How does a small helical protein hold on to a surface where greasy leucine, methionine and phenylalanine side chains lie between charged arginines? It has to cover the nonpolar parts without leaving any polar group cut off from water and short of a partner. That is the problem posed by our target, a bacterial RNA polymerase sigma-70 ECF-like HTH domain-containing protein.

Here is the target sequence, possibly one domain of the protein: MDIGNRKHLFTTAAKLMRQVLVDRARAQTRDKRGGGQWQRVDLVEALGLPIEQDVELLDLDRALAELGELDERMATMVELRYFVGLEVGEVASLMEIDERTVYRDWAMARAWLKQRLA

And here is the starting design, an 80-residue minibinder: SEEVKKLLKLLKKFMERLAEIGKLLYSKKIDDKAFNKLYKAFEKQFQKFYKAAKEGNPEAAIKAIEKALEVLEDFYKKNQ

Co-folded model of the target and the binder:
Amino acid sequence: MDIGNRKHLFTTAAKLMRQVLVDRARAQTRDKRGGGQWQRVDLVEALGLPIEQDVELLDLDRALAELGELDERMATMVELRYFVGLEVGEVASLMEIDERTVYRDWAMARAWLKQRLA
Amino acid sequence: SEEVKKLLKLLKKFMERLAEIGKLLYSKKIDDKAFNKLYKAFEKQFQKFYKAAKEGNPEAAIKAIEKALEVLEDFYKKNQ
């Protein structure tokens, strides 16, 4: 059973998307074009990410790195939800944890990120 | 900028298809051999994308994502 390969494919894709978007945001900041900030609507609607707050990508990237230092599983779950757009059951299946744990971790991650990004 | 717009459009489509595969894997029993074939093909394109990005070669980066998308679409069609 190669369940690790399934998780790796999705997490690798999520990290690739994250890296591309971060690199673009940094390039625009370096060019000093209108502050280099992305409108929250552009990020959410273009990528279909399940986020309800106005969030700047570079701040999200920093917060996710900090979250990963505290709880790698929780940070990975956020990456799968934000950058791939997976639902709770799909995340639970990939990470081999029950859905109740995913719901709890998601609620905690959202609360932590909201506090960190406020 | 036009190349960046094309890359982002391709990445969005790629992530949408990847999410559909996630749903497929959740709802169906997919053969591990079939999935590992997908994984190896994806890993190959990821390495090409990373190299192209490091070298500042946007055409090669776009091509790698286009091929990765083809691999995902073929897998989805065969396994839905």

All the structures here are computed, so every effect on binding is a prediction rather than a measurement.

The binder meets the target with its first two helices and the loop between them. Helix 1 runs from the target's Arg24 past Met17 to Phe10, and helix 2 returns along the target's Asn5, Leu9, Thr12 and Leu16. Each variant is made from the best design so far and compared with it.

We begin with V4A, early in helix 1, where the binder's valine rests against the target's Arg24. The predicted effect is neutral, and we keep valine. Alanine hardly reaches the arginine, which suggests that this contact contributes little.

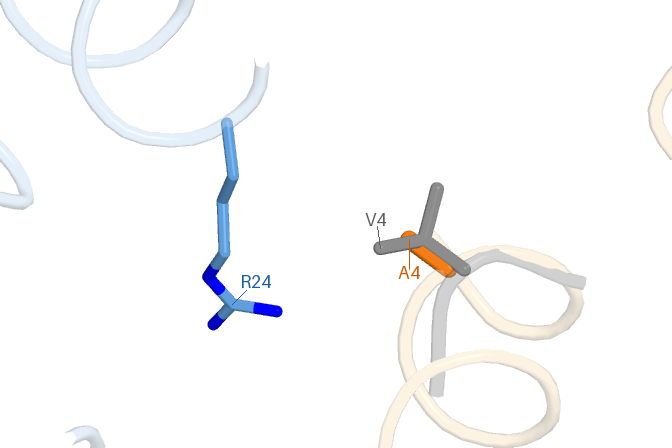
V4A beside the target's Arg24, with the old side chain in gray, the new one in orange and target residues in blue. Throughout, dashed lines are the polar contacts of just the one model drawn; some don't hold up in repeat predictions, and the text doesn't count them.

L8E+A19L changes helix 1 in two places. The binder's Leu8 lies against the target's Arg24, while its Ala19 just grazes the target's Val84 and Leu86. This is a far poorer predicted binder, with no reliable placement on the target. Glutamate may be a bad substitute for a nonpolar contact, or leucine may crowd the target; we cannot separate the two.

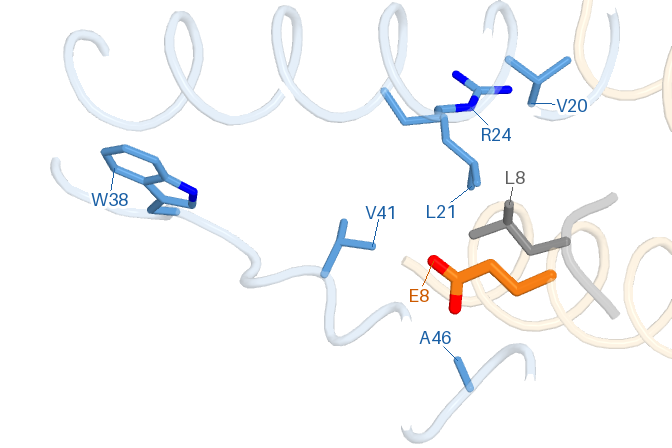
L8E among the target's Val20, Leu21, Arg24, Trp38, Val41 and Ala46.

In the binder's loop, I30F replaces an isoleucine whose backbone hydrogen-bonds to the target's Arg6. The predicted effect is strongly negative. Phenylalanine only brushes that arginine, and although the binder's Asp32 gains a hydrogen bond to the target's Met1 backbone, its Ile21 and Leu38 lose the target's Phe10 and Leu9. Perhaps the bulky ring disturbs how the flanking helices sit.

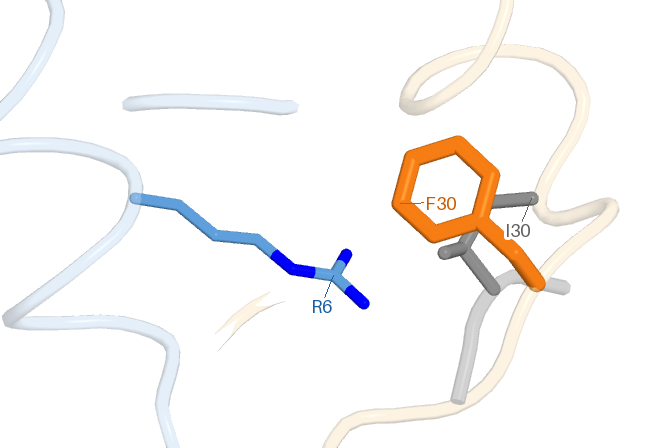
I30F next to the target's Arg6.

Now take L18D+Y26Q, both in helix 1. The binder's Leu18 nestles among the target's Leu9, Phe10 and Val84, and its Tyr26 covers the target's Gly89, Glu90 and Ser93 while hydrogen-bonding to Glu99. The variant is a much poorer predicted binder, and no trustworthy complex emerges. Burying a carboxylate in a greasy site is a likely cost, though losing the tyrosine ring could also matter.

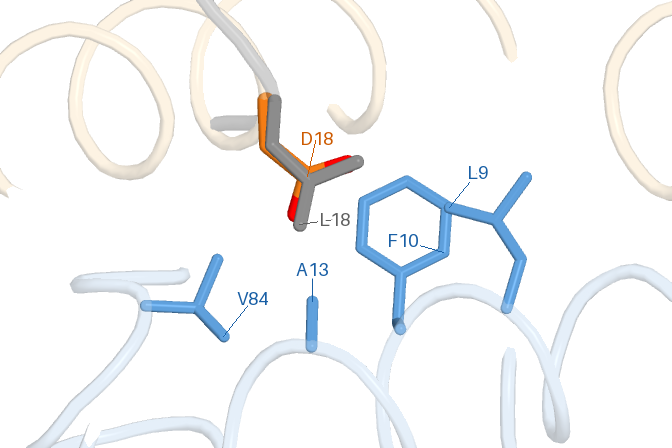
L18D laid onto the earlier design's pose, with the target's Leu9, Phe10, Ala13 and Val84.

I21M alters a helix 1 isoleucine that touches the target's Phe10. Here the predicted effect is negative. Methionine still reaches the ring, but the binder's Leu18, Ile30 and Leu38 lose their respective contacts with the target's Val84, Arg6 and Leu9. A longer, unbranched side chain may keep its own partner while unsettling its neighbors.

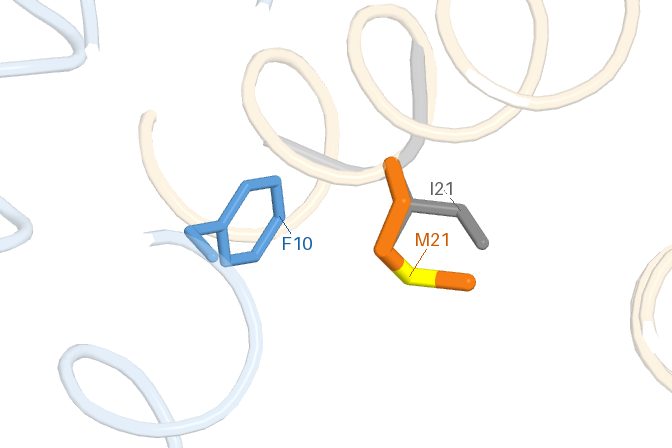
I21M beside the target's Phe10.

On helix 2, F35Y adds a hydroxyl to a ring that sits against the target's Asn5, Arg6 and Leu9. We get a far poorer predicted binder. The tyrosine hydrogen-bonds to the target's His8 and the backbone of Asn5 and Leu9, but the whole binder shifts. Its amino end picks up the target's Gln37 and Trp38, while its Leu11 and Met15 lose contacts with the target's Met17, Val20 and Ala13. Accommodating the hydroxyl seems to cost more in packing than the hydrogen bonds repay.

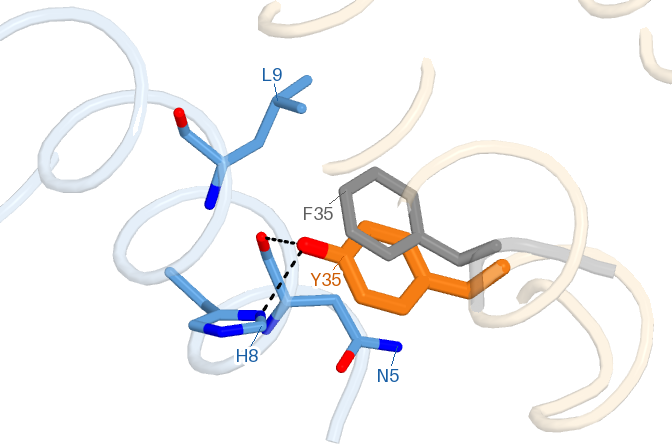
F35Y with the target's Asn5, His8 and Leu9, the old binder laid onto the new pose.

L18Q+Y39F changes both helices. The binder's Leu18 contacts the target's Leu9, Phe10 and Val84, and its Tyr39 lies across the target's Asn5, His8 and Leu9. The predicted effect is large and negative, leaving no dependable binding geometry. With the aspartate variant, this hints that position 18 needs a nonpolar side chain, although neither mutation there comes alone.

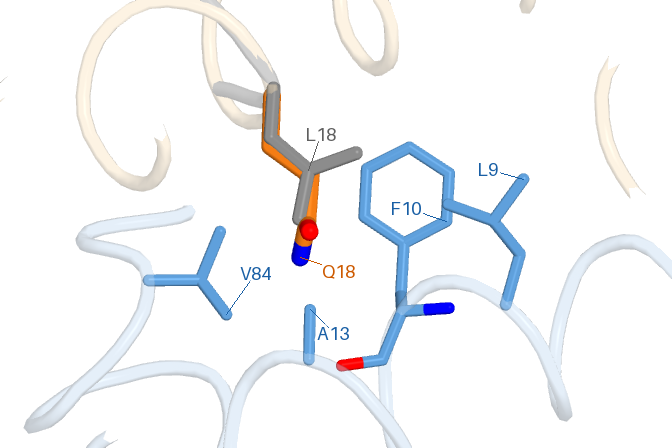
L18Q laid onto the earlier design's pose, near the target's Leu9, Phe10, Ala13 and Val84.

Y39Q swaps that same tyrosine, over the target's Asn5, His8 and Leu9, for glutamine. The result is a much poorer predicted binder that cannot be placed with any certainty. A flexible amide probably cannot replace the broad, flat face of an aromatic ring.

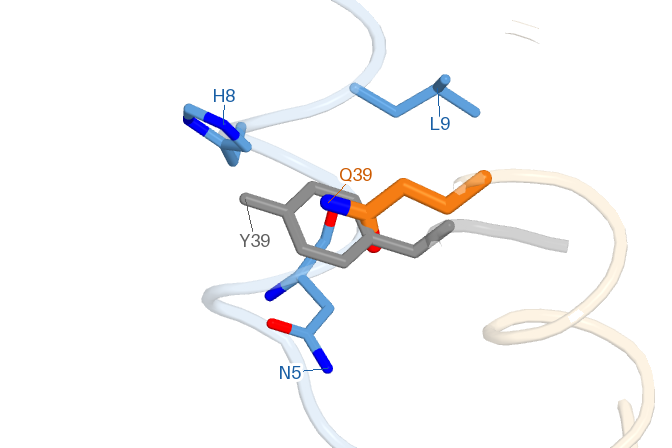
Y39Q facing the target's Asn5, His8 and Leu9.

Still working from the starting design, we come to F14M+E43M. The binder's Phe14, in helix 1, skims the target's Ala13, and its Glu43, in helix 2, has no consistent partner. The predicted effect is positive, and both mutations are carried forward. Met43 now rests on the target's Thr12, while Met14 only grazes the target's Met17. Helix 1 also trades contacts: its Leu8 gains the target's Leu43, its Leu11 loses the target's Val20, and its Met15 moves from the target's Ala13 and Val84 to Leu49 and Phe83. The gain may come from covering the threonine, from this repacking, or from both.

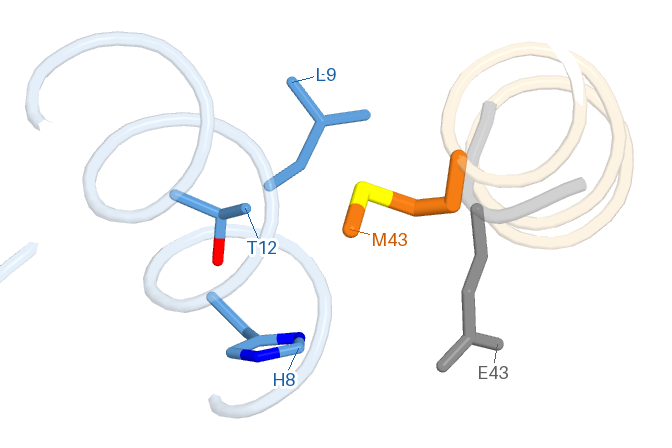
E43M alongside the target's His8, Leu9 and Thr12.

On this new background, L11V shortens a helix 1 leucine that contacts the target's Met17. Predicted binding is essentially unchanged, so leucine stays. Valine touches the target's Met17, Val20 and Leu21, and the binder's Leu7 and Met14 gain contacts, but others with the target's Leu43, Leu47 and Leu49 disappear. The gains and losses plausibly cancel.

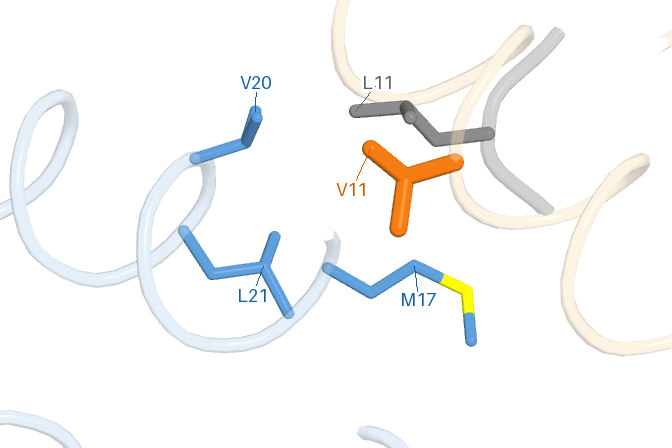
L11V with the target's Met17, Val20 and Leu21.

Consider L8V+F35Q. The binder's Leu8 now leans on the target's Leu43 and Leu47, and its Phe35 on the target's Asn5, Arg6 and Leu9. The predicted effect is strongly negative, with no credible docking arrangement. Both mutations remove nonpolar surface, at opposite ends of the interface, and either could be responsible.

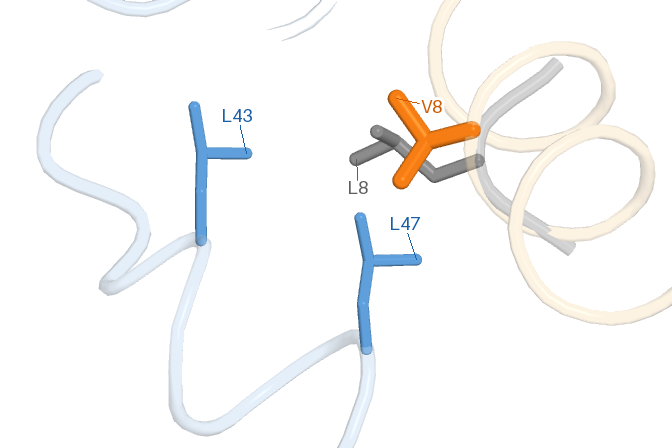
L8V laid onto the earlier design's pose, beside the target's Leu43 and Leu47.

A19D puts aspartate where the binder's alanine lightly touches the target's Val84, Gly85 and Leu86. This makes a far poorer predicted binder, without a well-defined position on the target. There may be too little room, which would also fit the earlier leucine variant, and the target's nearby Glu90 could repel the new charge. A light contact, then, need not mean a position is free to change.

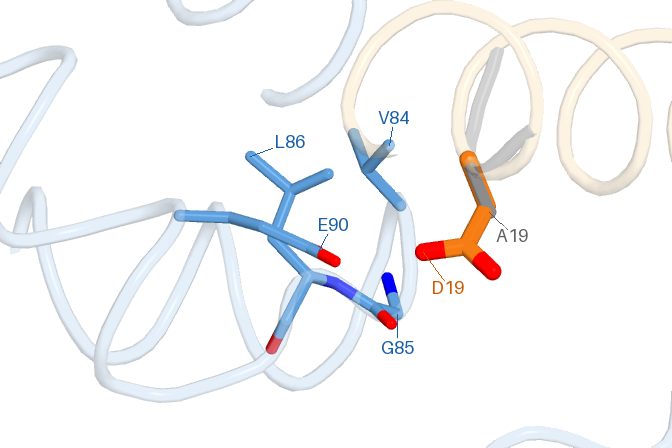
A19D laid onto the earlier design's pose, with the target's Val84, Gly85, Leu86 and Glu90.

M15R puts arginine in the middle of helix 1, where methionine contacts the target's Met17, Leu49 and Phe83. This is a better predicted binder, and it becomes the best design so far. Arginine keeps those partners, adds the target's Val84, and hydrogen-bonds to the backbone of the target's Tyr82. Its long hydrocarbon stem probably does the methionine's job, while its charged tip finds a carbonyl oxygen.

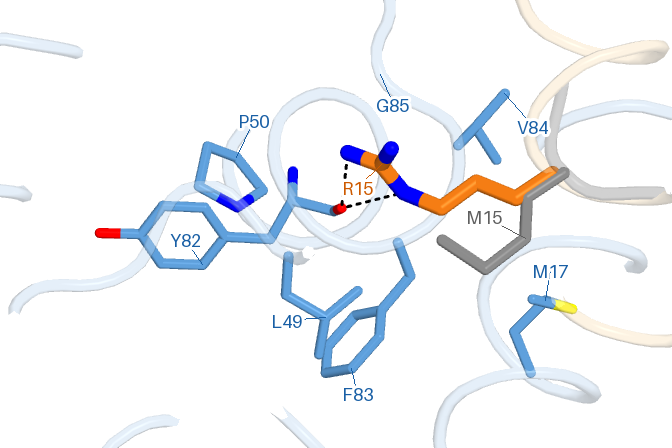
M15R among the target's Met17, Leu49, Tyr82, Phe83 and Val84.

I21V trims the binder's isoleucine that touches the target's Phe10. The predicted effect is neutral, and the mutation is not kept. Valine scarcely reaches the ring, and the binder's Leu25 loses the target's Arg6, while its Ala19 and Ala53 gain the target's Gly85 and Val20. Set beside methionine, this suggests that a compact, branched shape matters more here than reach.

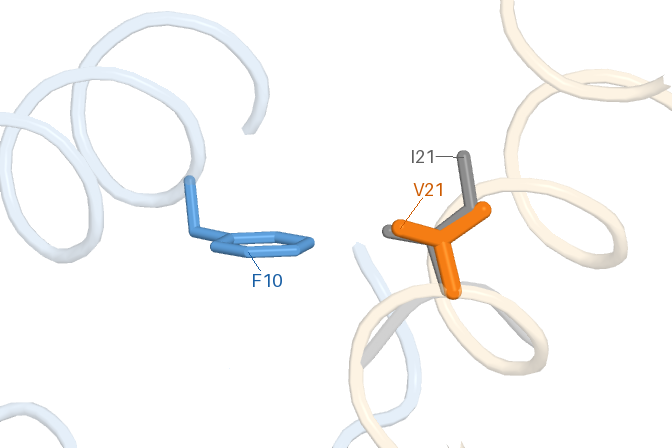
I21V next to the target's Phe10.

In L25I+F35Y, the binder's Leu25, late in helix 1, starts out against the target's Arg6 and Phe10, and its Phe35 against the target's Asn5, Arg6 and Leu9. Together the mutations give a poorer predicted binder. Isoleucine retains only Phe10, and tyrosine hydrogen-bonds to the target's backbone at Arg6 and Leu9. Meanwhile the binder's Asp32 and Asn36 lose hydrogen bonds, and its Leu18 leaves the target's Phe10. Given how F35Y fares alone, the hydroxyl is a reasonable suspect.

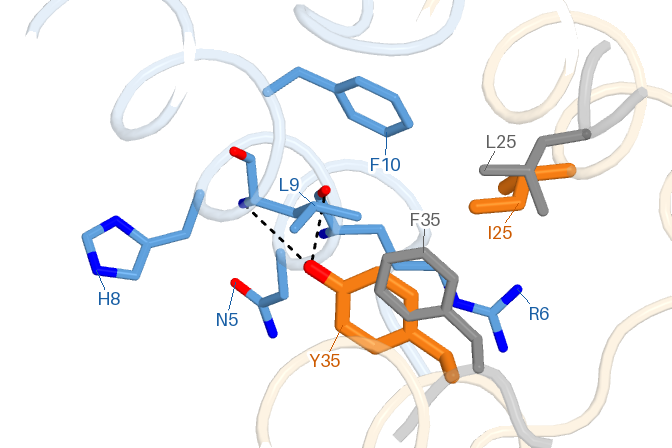
L25I+F35Y with the target's Asn5, Arg6, His8, Leu9 and Phe10.

V4I enlarges the binder's valine beside the target's Arg24. Predicted binding hardly moves, and valine remains. Isoleucine makes the same contact, so this edge position seems indifferent to modest changes in size.

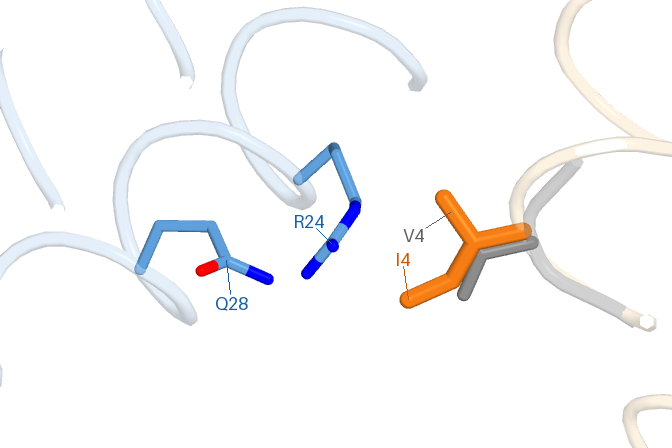
V4I near the target's Arg24 and Gln28.

N79H lies in the binder's third helix, where asparagine makes no lasting contact with the target. The variant is neither a better nor a poorer predicted binder, and we leave it behind. Histidine finds no partner either, which probably explains the result, although elsewhere the binder's Ala53 gains the target's Val20 and its Leu25 loses the target's Arg6.

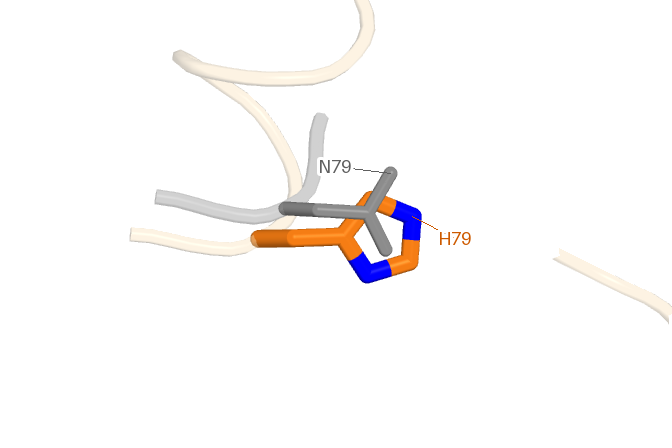
N79H, with no target residue close enough to be drawn.

M43R brings arginine to helix 2, where methionine covers the target's Thr12. The predicted effect is strongly negative, and no convincing complex forms, so there are no contacts to explain it. One possibility is that the bulky positive tip finds no partner here, unlike that of the binder's Arg15.

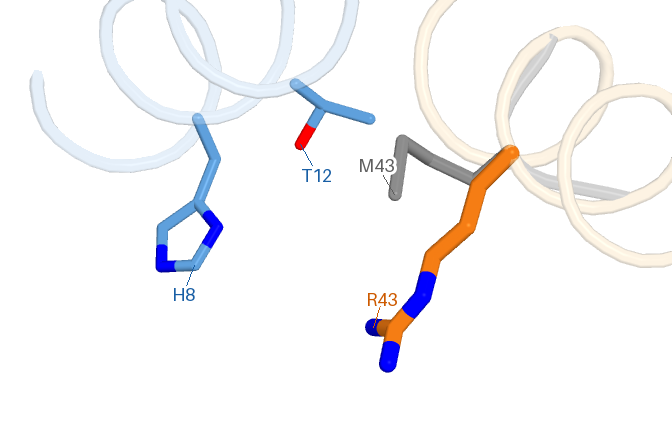
M43R beside the target's His8 and Thr12.

I30V+F42M changes the loop isoleucine, whose backbone bonds to the target's Arg6, and a helix 2 phenylalanine lying on the target's Leu9 and Ala13. The predicted effect is about neutral, and neither mutation is adopted. Valine loses the hydrogen bond, methionine keeps only Leu9, and the binder's Asp32 gives up its links to the target's Arg6 and Asp2. New hydrogen bonds from the binder's Arg15 to the target's backbone at Gly48 and Phe83 may compensate.

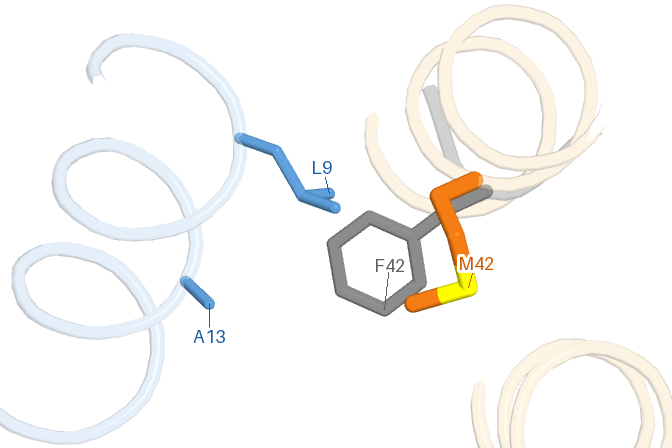
F42M against the target's Leu9 and Ala13.

The best design overall therefore carries F14M+M15R+E43M. It is a far better predicted binder than the starting design, and its interface is modeled with confidence.

Here is its sequence: SEEVKKLLKLLKKMRERLAEIGKLLYSKKIDDKAFNKLYKAFMKQFQKFYKAAKEGNPEAAIKAIEKALEVLEDFYKKNQ

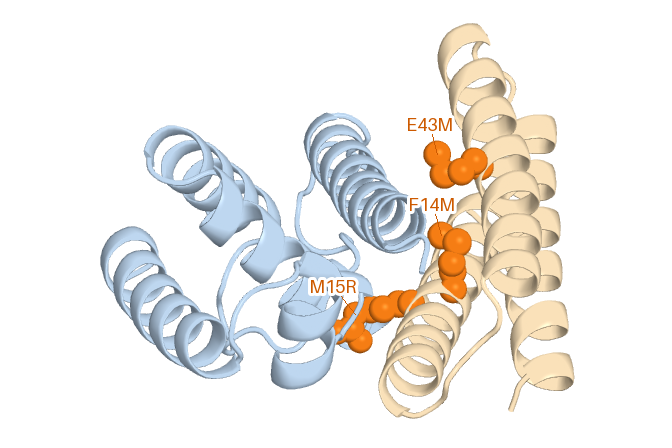
The whole final complex, with the target in pale blue, the binder in pale orange and side chains that differ from the start as orange spheres.

So what does this target want? The predictions favor a nonpolar face spread over two helices. On helix 1, the binder's Leu8 meets the target's Val41, Leu43 and Leu47, its Leu11 covers the target's Met17 and Val20, and its Leu18, Ile21 and Leu25 gather around the target's Phe10. On helix 2, they favor phenylalanine at 35 and an aromatic ring at 39, both over the target's Asn5 and Leu9, and methionine at 43, whose benefit appears in combination with methionine at 14. The binder's Phe46 and Phe49 extend this face over the target's Leu16, though no variant tests them.

Polar groups are favored where they have partners. The clearest case is the binder's Arg15, which packs along its length and bonds to the target's Tyr82 backbone. The binder's Tyr26 and Asp32 also pair with the target's Glu99 and Arg6, although their individual worth is not established.

The predictions tolerate conservative changes at binder positions 4 and 11, valine at 21, and valine at 30 together with methionine at 42. They argue against aspartate at 19, methionine at 21, a bulky ring at 30, a hydroxyl on the ring at 35, glutamine at 39 and arginine at 43. With less certainty, because those mutations come in pairs, they also favor keeping leucine at 8 and keeping polar side chains away from 18.